# An antibody against an acidic face of a lipoyl-binding domain

The binder covers a surface rich in aspartate and glutamate, spread across strands and loops around an exposed leucine. This surface belongs to a lipoyl-binding domain-containing protein from Bdellovibrionota, and the binder is an antibody Fv. All structures and binding effects here are computed predictions, not measurements.

Target sequence: MAAEGAPKSGEYQDGKLWFQRRSSVVTIGLTDMAIEEIGSVQKIDFPDEGEDFGKGEVVLTIDGSNGSIEVTTPAAGLVQSINEKLTEEPDTVTEDPLEEGWLIKLEIEDPSDLKEYA

Starting design: VH: EVQLVESGGGLVQPGRSLRLSCTASGFTFDFYAMSWVRQAPGKGLEWVAEIENKAYSYHTEYAESVKGRFTISRDDSKSIVYLQMNSLRTEDTALYYCTRTNSGRRRGGNPARPRMPVWGKGTTVTVSS VL: DIQMTQSPSSVSASVGDRVTITCRASQSISSRLNWYQQKPGKAPKLLIYAADILRSGVPSRFSGSGSGTDFTLTISSLQPEDFASYFCQQFSSYPLTFGGGTKVEME

The two are predicted to dock like this:
């Protein structure tokens, strides 16, 4: 059975970000709301793999044609991986935000951090 | 569920050896350094040893009181940390905790925030004649 | 080795009291100071790291302050579940060292 009490998916940061959790790893990306706000993606400032972040800390920034968004963590953890495809094909974020346009995977310290997003 | 489970404690005579094991589950074991911390009955906490992950060449550190007698090791394929304790002394009597150490590394010269956020329940070692 | 001097060794307090615990490092540890809570028969629980960062899920009545050598843990309004022992820990240099502990007990 999956871990109890912590959701496996949700939206956060005023509905601009989504997460999907599998075990202790959380995948994070933009919702359509965020994409409407920022427009076409011009720059993504990725973190280093292995880098440590607290809950709610800015993990990366995306600059778009209409504005920028600071992507925060939904839980404390460290960066497991970044979507390196986006360094060459950043439009994937806007073209397929819920699937191929994922931003990072975070190894989270405590899944209970996610309970508020249930 | 993130979990650390220690085993291998027991009653032994001074001068004998024991090997403690700590089995990890619910997280990506290979990302973390691991430590042993002990607590003698009615006393405070004493750090014993640490082993880094593969990225840091499994570097080890030891408290002076155990250096040369204890050896920390890990098996990443099994997600287990070991503490080999040789030449045991009565002052080694304690509850031994396994901990997951977060190095807290940050880019761009930002100060690290190292900590021990995950602890097992411990295994008791009693060294007595 | 960095010695951590923690005081007081014990304090008797009532629910609602403000409790202050201090740690002094024998040399600067910058902000690499953690606080742990330990209840009888239980493993330590990380409360605060990097001197003042509250771990997620820890009540806001807990706070930490300090840098360099002098550090403080404050419980602003003691609750029944806060009766426990508290330990500071430096993570600046090896060997890692803990303070001697402070037992917070019911008056």
């Amino acid at each position: 059975m999956a871990a109890e009490g912590a959701p496996k998916s949700g939206e956060y940061q005023d509905g601009k970000l989504w997460f999907q959790r599998r075990s202790s790893v959380v995948t994070i990306g933009l919702t359509d709301m965020a994409i409407e706000e920022i427009g076409s993606v011009q720059k993504i400032d990725f973190p280093d793999e292995g880098e440590d972040f607290g809950k709610g800390e800015v993990v990366l920034t995306i600059d778009g044609s209409n504005g920028s968004i600071e992507v925060t963590t939904p839980a404390a953890g460290l960066v497991q991986s970044i979507n390196e495809k986006l360094t060459e094909e950043p439009d994937t974020v806007t073209e397929d935000p819920l699937e191929e346009g994922w931003l990072i995977k975070l190894e989270i310290e405590d899944p209970s951090d996610l309970k508020e997003y249930a | 569920e993130v979990q650390l489970v220690e085993s291998g404690g027991g009653l032994v005579q001074p001068g004998r050896s024991l090997r403690l094991s700590c089995t990890a589950s619910g997280f990506t074991f290979d990302f973390y350094a691991m430590s042993w911390v002990r607590q003698a009955p009615g006393k405070g906490l004493e750090w014993v040893a640490e082993i880094e992950n593969k990225a840091y060449s499994y570097h080890t550190e030891y408290a002076e009181s155990v250096k040369g007698r204890f050896t920390i090791s890990r098996d990443d394929s099994k997600s287990i940390v070991y503490l080999q304790m040789n030449s045991l002394r009565t002052e080694d009597t304690a509850l031994y905790y396994c901990t997951r150490t977060n190095s807290g590394r940050r880019r761009g010269g930002n100060p690290a925030r190292p900590r021990m956020p995950v602890w097992g329940k411990g295994t008791t070692v009693t060294v007595s004649s | 080795d960095i010695q951590m001097t923690q005081s007081p060794s014990s304090v008797s307090a009532s629910v609602g009291d403000r409790v202050t615990i201090t740690c002094r490092a024998s040399q600067s540890i910058s902000s690499r100071l953690n606080w742990y809570q330990q209840k009888p028969g239980k493993a330590p629980k990380l409360l605060i790291y990097a001197a003042d960062i509250l771990r997620s899920g820890v009540p806001s009545r807990f706070s930490g302050s300090g840098s360099g050598t002098d550090f403080t843990l404050t419980i602003s309004s003691l609750q029944p579940e806060d009766f426990a022992s508290y330990f500071c820990q430096q993570f600046s240099s090896y060997p890692l060292t803990f303070g001697g502990g402070t037992k917070v007990e019911m008056e």

Numbering runs sequentially along each chain. Binder residues carry a VH or VL label, and all others belong to the target. Each trial is compared with the baseline, the best design so far.

## CDR-H3 and the acidic patch

Trial 1 makes VH P117->N, and predicted engagement with the target intensifies. The proline rests against target E109, and the asparagine keeps that contact while adding a hydrogen bond. Proline has no donor to offer a carboxylate, which may explain the gain. Elsewhere, VH Y32 gains a hydrogen bond to E107, while VH R113 loses its salt bridge to D52. The mutation is carried forward.

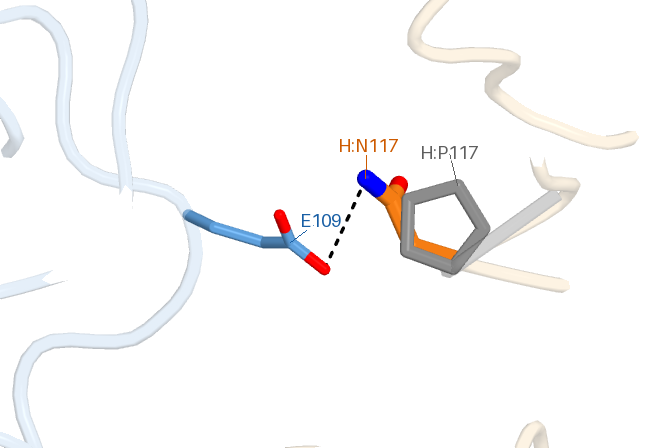
VH P117->N beside target E109, with the old side chain gray, the new one orange and the target blue. Only one of the repeated predictions is pictured each time, with dashes for its possible hydrogen bonds; some don't hold up in repeat predictions, and the text doesn't count them.

In trial 2, the sequence containing VH R107->N and VH R115->Y is predicted to bind far more loosely. In the baseline, VH R107 forms salt bridges with target D45 and E51, and VH R115 with D52 and E109. The variant cannot be placed reliably, so lost charge pairing is only a plausible cause. Neither mutation is kept.

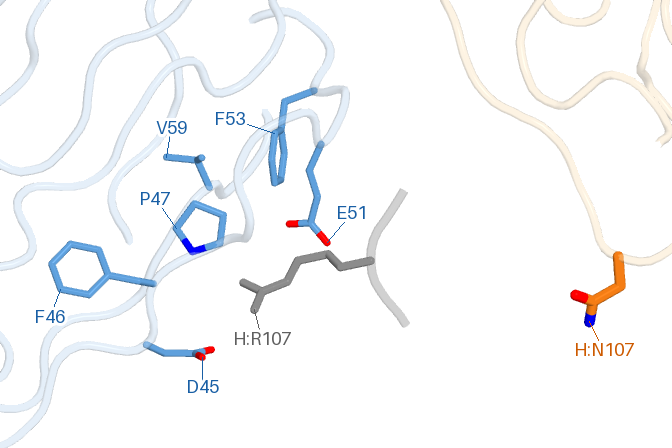
VH R107->N, overlaid on the earlier pose, with target D45, F46, P47, E51, F53 and V59.

If VH R107->M is made alone, as in trial 3, binding is expected to be much poorer. Methionine lies against target G50 and E51 but cannot replace the salt bridges, and VH R105 loses its backbone hydrogen bond to D52. A long, flexible side chain appears insufficient here without a positive charge. The baseline stands.

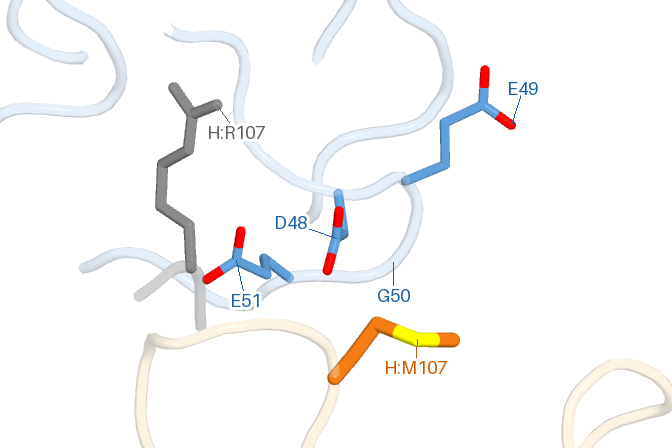
VH R107->M near target D48, E49, G50 and E51, with the old binder overlaid on the new pose.

Trial 4 pairs VH G104->L with VH R107->M, and the variant loses heavily to the baseline on predicted affinity. The glycine only grazes target G50, D52 and L78, and the leucine finds no lasting partner. The methionine again gives up the salt bridges, which could account for the loss by itself. The pair is dropped.

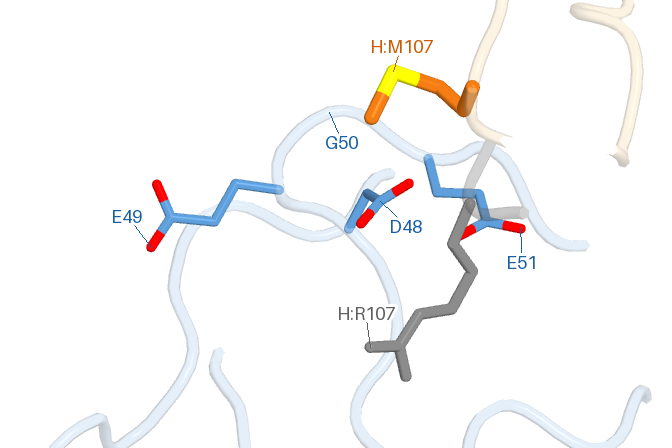
VH R107->M in trial 4, near target D48, E49, G50 and E51, with the old binder overlaid on the new pose.

After VH N102->R in trial 5, modelled binding is far worse than the baseline's. The asparagine hydrogen-bonds to target D52 and touches L78, whereas the arginine variant has no dependable binding geometry. Arginine may be too bulky for this spot, however well its charge suits the wider surface. The asparagine stays.

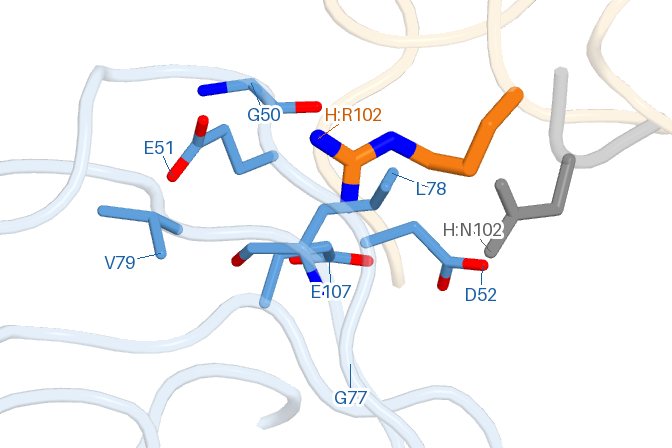
VH N102->R, overlaid on the earlier pose, among target residues including D52, L78 and E107.

With VH G104->Q and VH V118->N in trial 6, predicted engagement fades sharply. Both original residues merely brush the target, and neither replacement holds a contact. The binder shifts, and VH N102 trades its contacts with D52 and L78 for a hydrogen bond to E109. Altered loop shape may be responsible, but neither mutation can be singled out, and both are discarded.

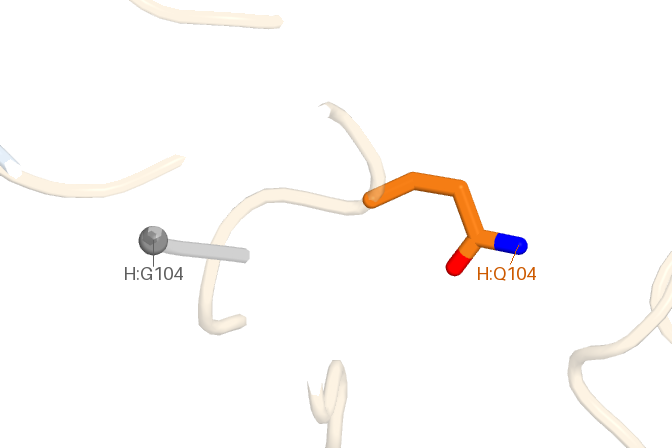
VH G104->Q, with the old binder overlaid on the new pose and no target residue close enough to draw.

## Around target L78 and the E109 loop

In trial 7, the sequence containing VH N102->V and VL R55->G is predicted to bind more tightly. The valine gives up the hydrogen bond to target D52 and sits against L78 and E109, while the glycine loses a salt bridge to E109. A compact nonpolar side chain beside L78 may outweigh these losses, although the two effects cannot be separated. Both mutations enter the baseline.

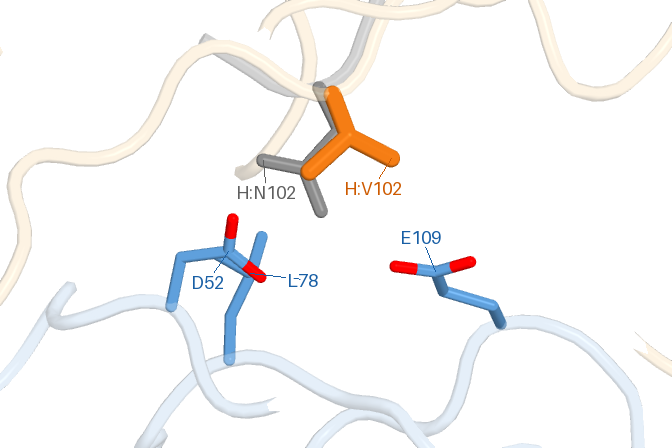
VH N102->V with target D52, L78 and E109.

If VH R106->H and VH R115->Y are made, as in trial 8, binding is expected to be much poorer. VH R106 only skims target E51 and D52, whereas VH R115 forms salt bridges with D52 and E109. No trustworthy pose emerges. As in trial 2, removing VH R115 is a reasonable suspect, but neither trial isolates it. The baseline is unchanged.

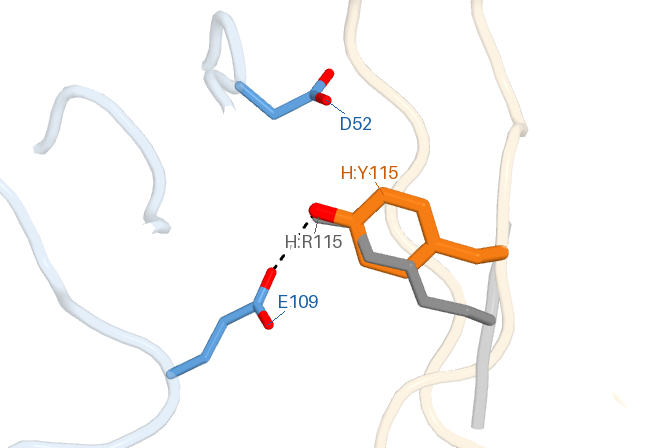
VH R115->Y with target D52 and E109.

Trial 9 combines VH G26->L, VH F31->L and VL G55->R, and the variant beats the baseline on predicted affinity. In CDR-H1, VH L26 remains at the fringe near target S23 and S24, while VH L31 keeps the phenylalanine's contacts with L78 and Q80 and also meets E107. The restored VL R55 lies against E109 and forms a salt bridge with D110.

Further salt bridges appear from VH R105 to E51 and from VH R113 to D52. Both packing and charge pairing may contribute, and the result cautions against crediting the glycine in trial 7. All three mutations are carried forward.

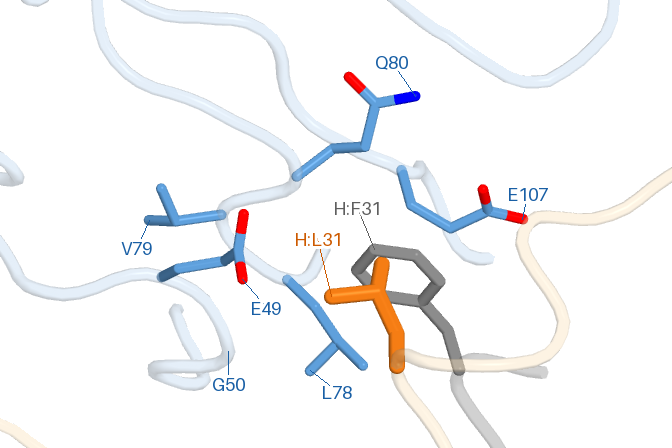
VH F31->L among target residues including L78, Q80 and E107.

After VH R106->K, VH N117->L and VL R55->N in trial 10, computed binding is far worse than the baseline's. The lysine has no stable partner. The leucine rests on target E109, which VH N117 only grazes in this baseline. VL N55 loses the salt bridge to D110, and VH R105 loses its own to E51. Weaker charge pairing is a plausible cause, and the set is rejected.

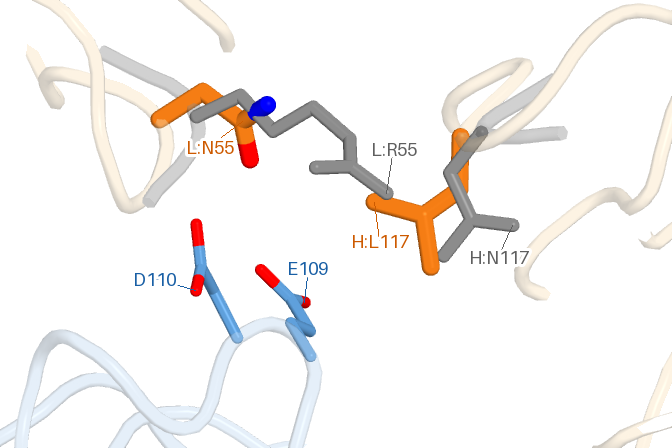
VL R55->N and VH N117->L with target E109 and D110.

## The middle of CDR-H3

With VH S57->G, VH R105->S and VH P111->G in trial 11, predicted engagement fades. VH positions 57 and 111 hold no regular target contact before or after. VH S105 preserves the backbone hydrogen bond with target D52 but lacks the arginine's salt bridge to E51 and its bond to the E49 backbone. VH R106 gains a salt bridge to E57, apparently without making up the difference. None of the mutations is retained.

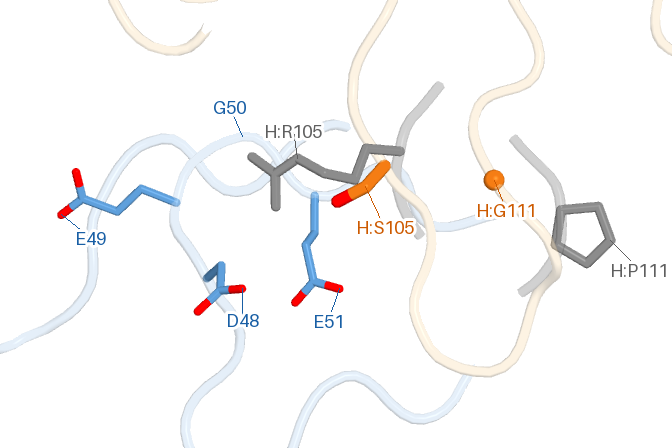
VH R105->S and VH P111->G with target D48, E49, G50 and E51.

In trial 12, the sequence containing VH G104->R and VH R105->G is predicted to bind more loosely. The arginine effectively moves back one position, and neither new residue keeps hold of the target. VH R107 also loses its salt bridge to D45. Net charge is unchanged, which suggests that placement of the charge matters. The baseline stands.

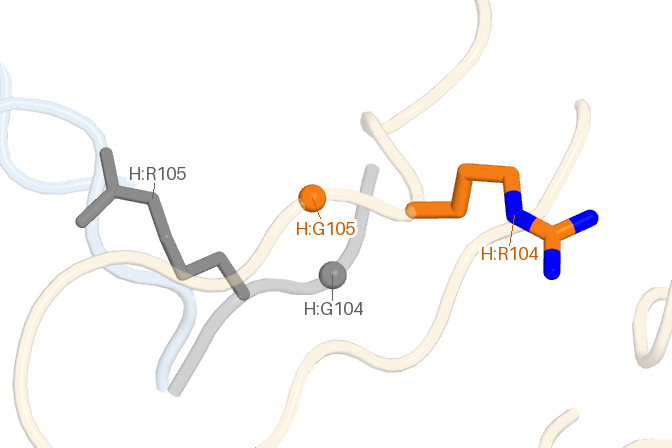
VH R105->G and VH G104->R, with the old binder overlaid on the new pose and no target residue close enough to draw.

## CDR-H1 and the VL loops

If VH Y32->R, VL F91->Y and VL S92->N are made, as in trial 13, binding is expected to be much poorer. VH Y32 lies against target L78 and E107, while the two CDR-L3 residues make no persistent contact. Losing the ring beside L78 may be costly, but the variant's pose is too uncertain for contacts to explain the result. It is set aside.

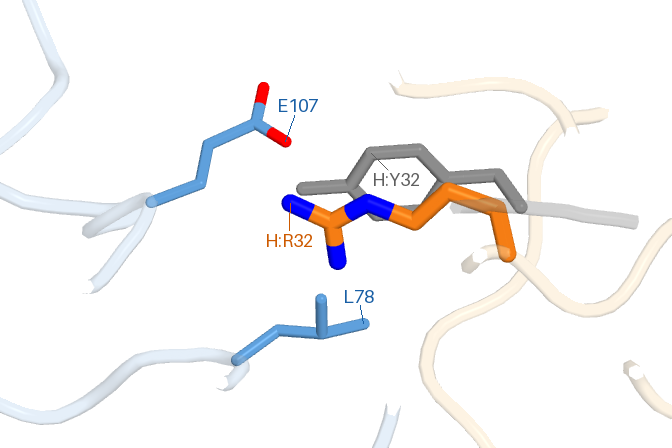
VH Y32->R with target L78 and E107.

Trial 14 makes VH T28->S and VL S56->D, and the variant loses to the baseline on predicted affinity. VH S28 keeps the hydrogen bonds to target E107 but lets go of Q80. In CDR-L2, VL S56 hydrogen-bonds to E109 and D113, whereas aspartate loses those bonds and puts a negative charge near D113. Repulsion probably contributes, though either mutation could matter. Neither is kept.

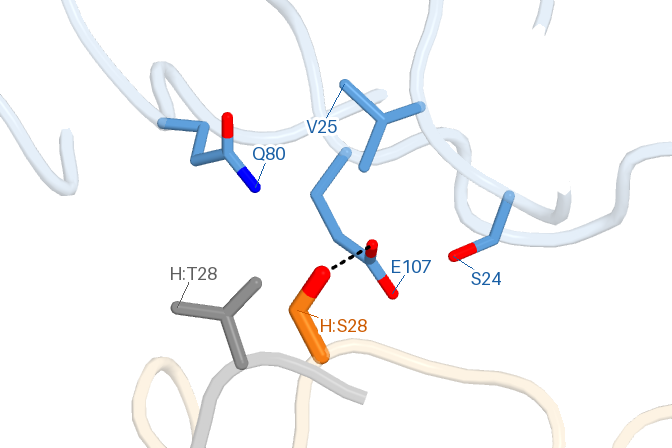
VH T28->S with target S24, V25, Q80 and E107.

## The whole interface

The best design is that of trial 9, with predicted binding far better than the start's. It carries VH G26->L, VH F31->L, VH N102->V and VH P117->N, with VL back at its starting sequence.

Final design: VH: EVQLVESGGGLVQPGRSLRLSCTASLFTFDLYAMSWVRQAPGKGLEWVAEIENKAYSYHTEYAESVKGRFTISRDDSKSIVYLQMNSLRTEDTALYYCTRTVSGRRRGGNPARPRMNVWGKGTTVTVSS VL: DIQMTQSPSSVSASVGDRVTITCRASQSISSRLNWYQQKPGKAPKLLIYAADILRSGVPSRFSGSGSGTDFTLTISSLQPEDFASYFCQQFSSYPLTFGGGTKVEME

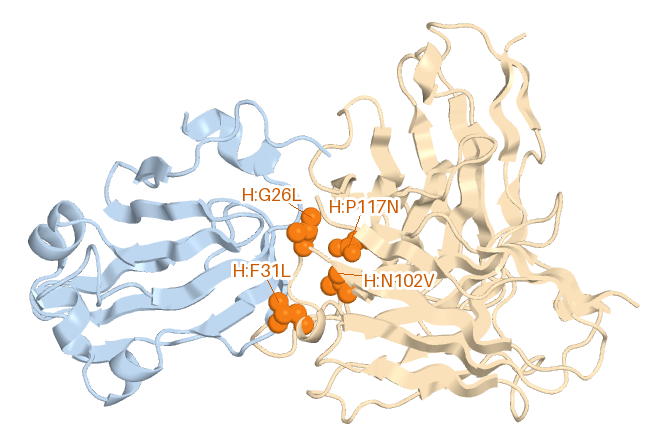
The final complex, with the target pale blue, the binder pale orange and side chains that differ from the start as orange spheres.

The predictions favor arginines placed where they can pair with the target's carboxylates. The clearest case is VH R107, at D45 and E51. The best model also pairs VH R105 with E51, VH R113 with D52 and E57, VH R115 with D52 and E109, and VL R55 with D110.

Around target L78, they favor nonpolar or aromatic side chains, here VH L31, VH Y32 and VH V102. Small hydroxyl-bearing residues suit the edges, with VH T28 at Q80 and E107, and VL S56 at E109 and D113.

They disfavor neutral replacements for VH R107 and an arginine at VH position 102. With less certainty, because these mutations come in combinations, they also disfavor replacing VH R105, VH R115 or VH Y32, enlarging VH G104, and placing an acidic side chain near target D113.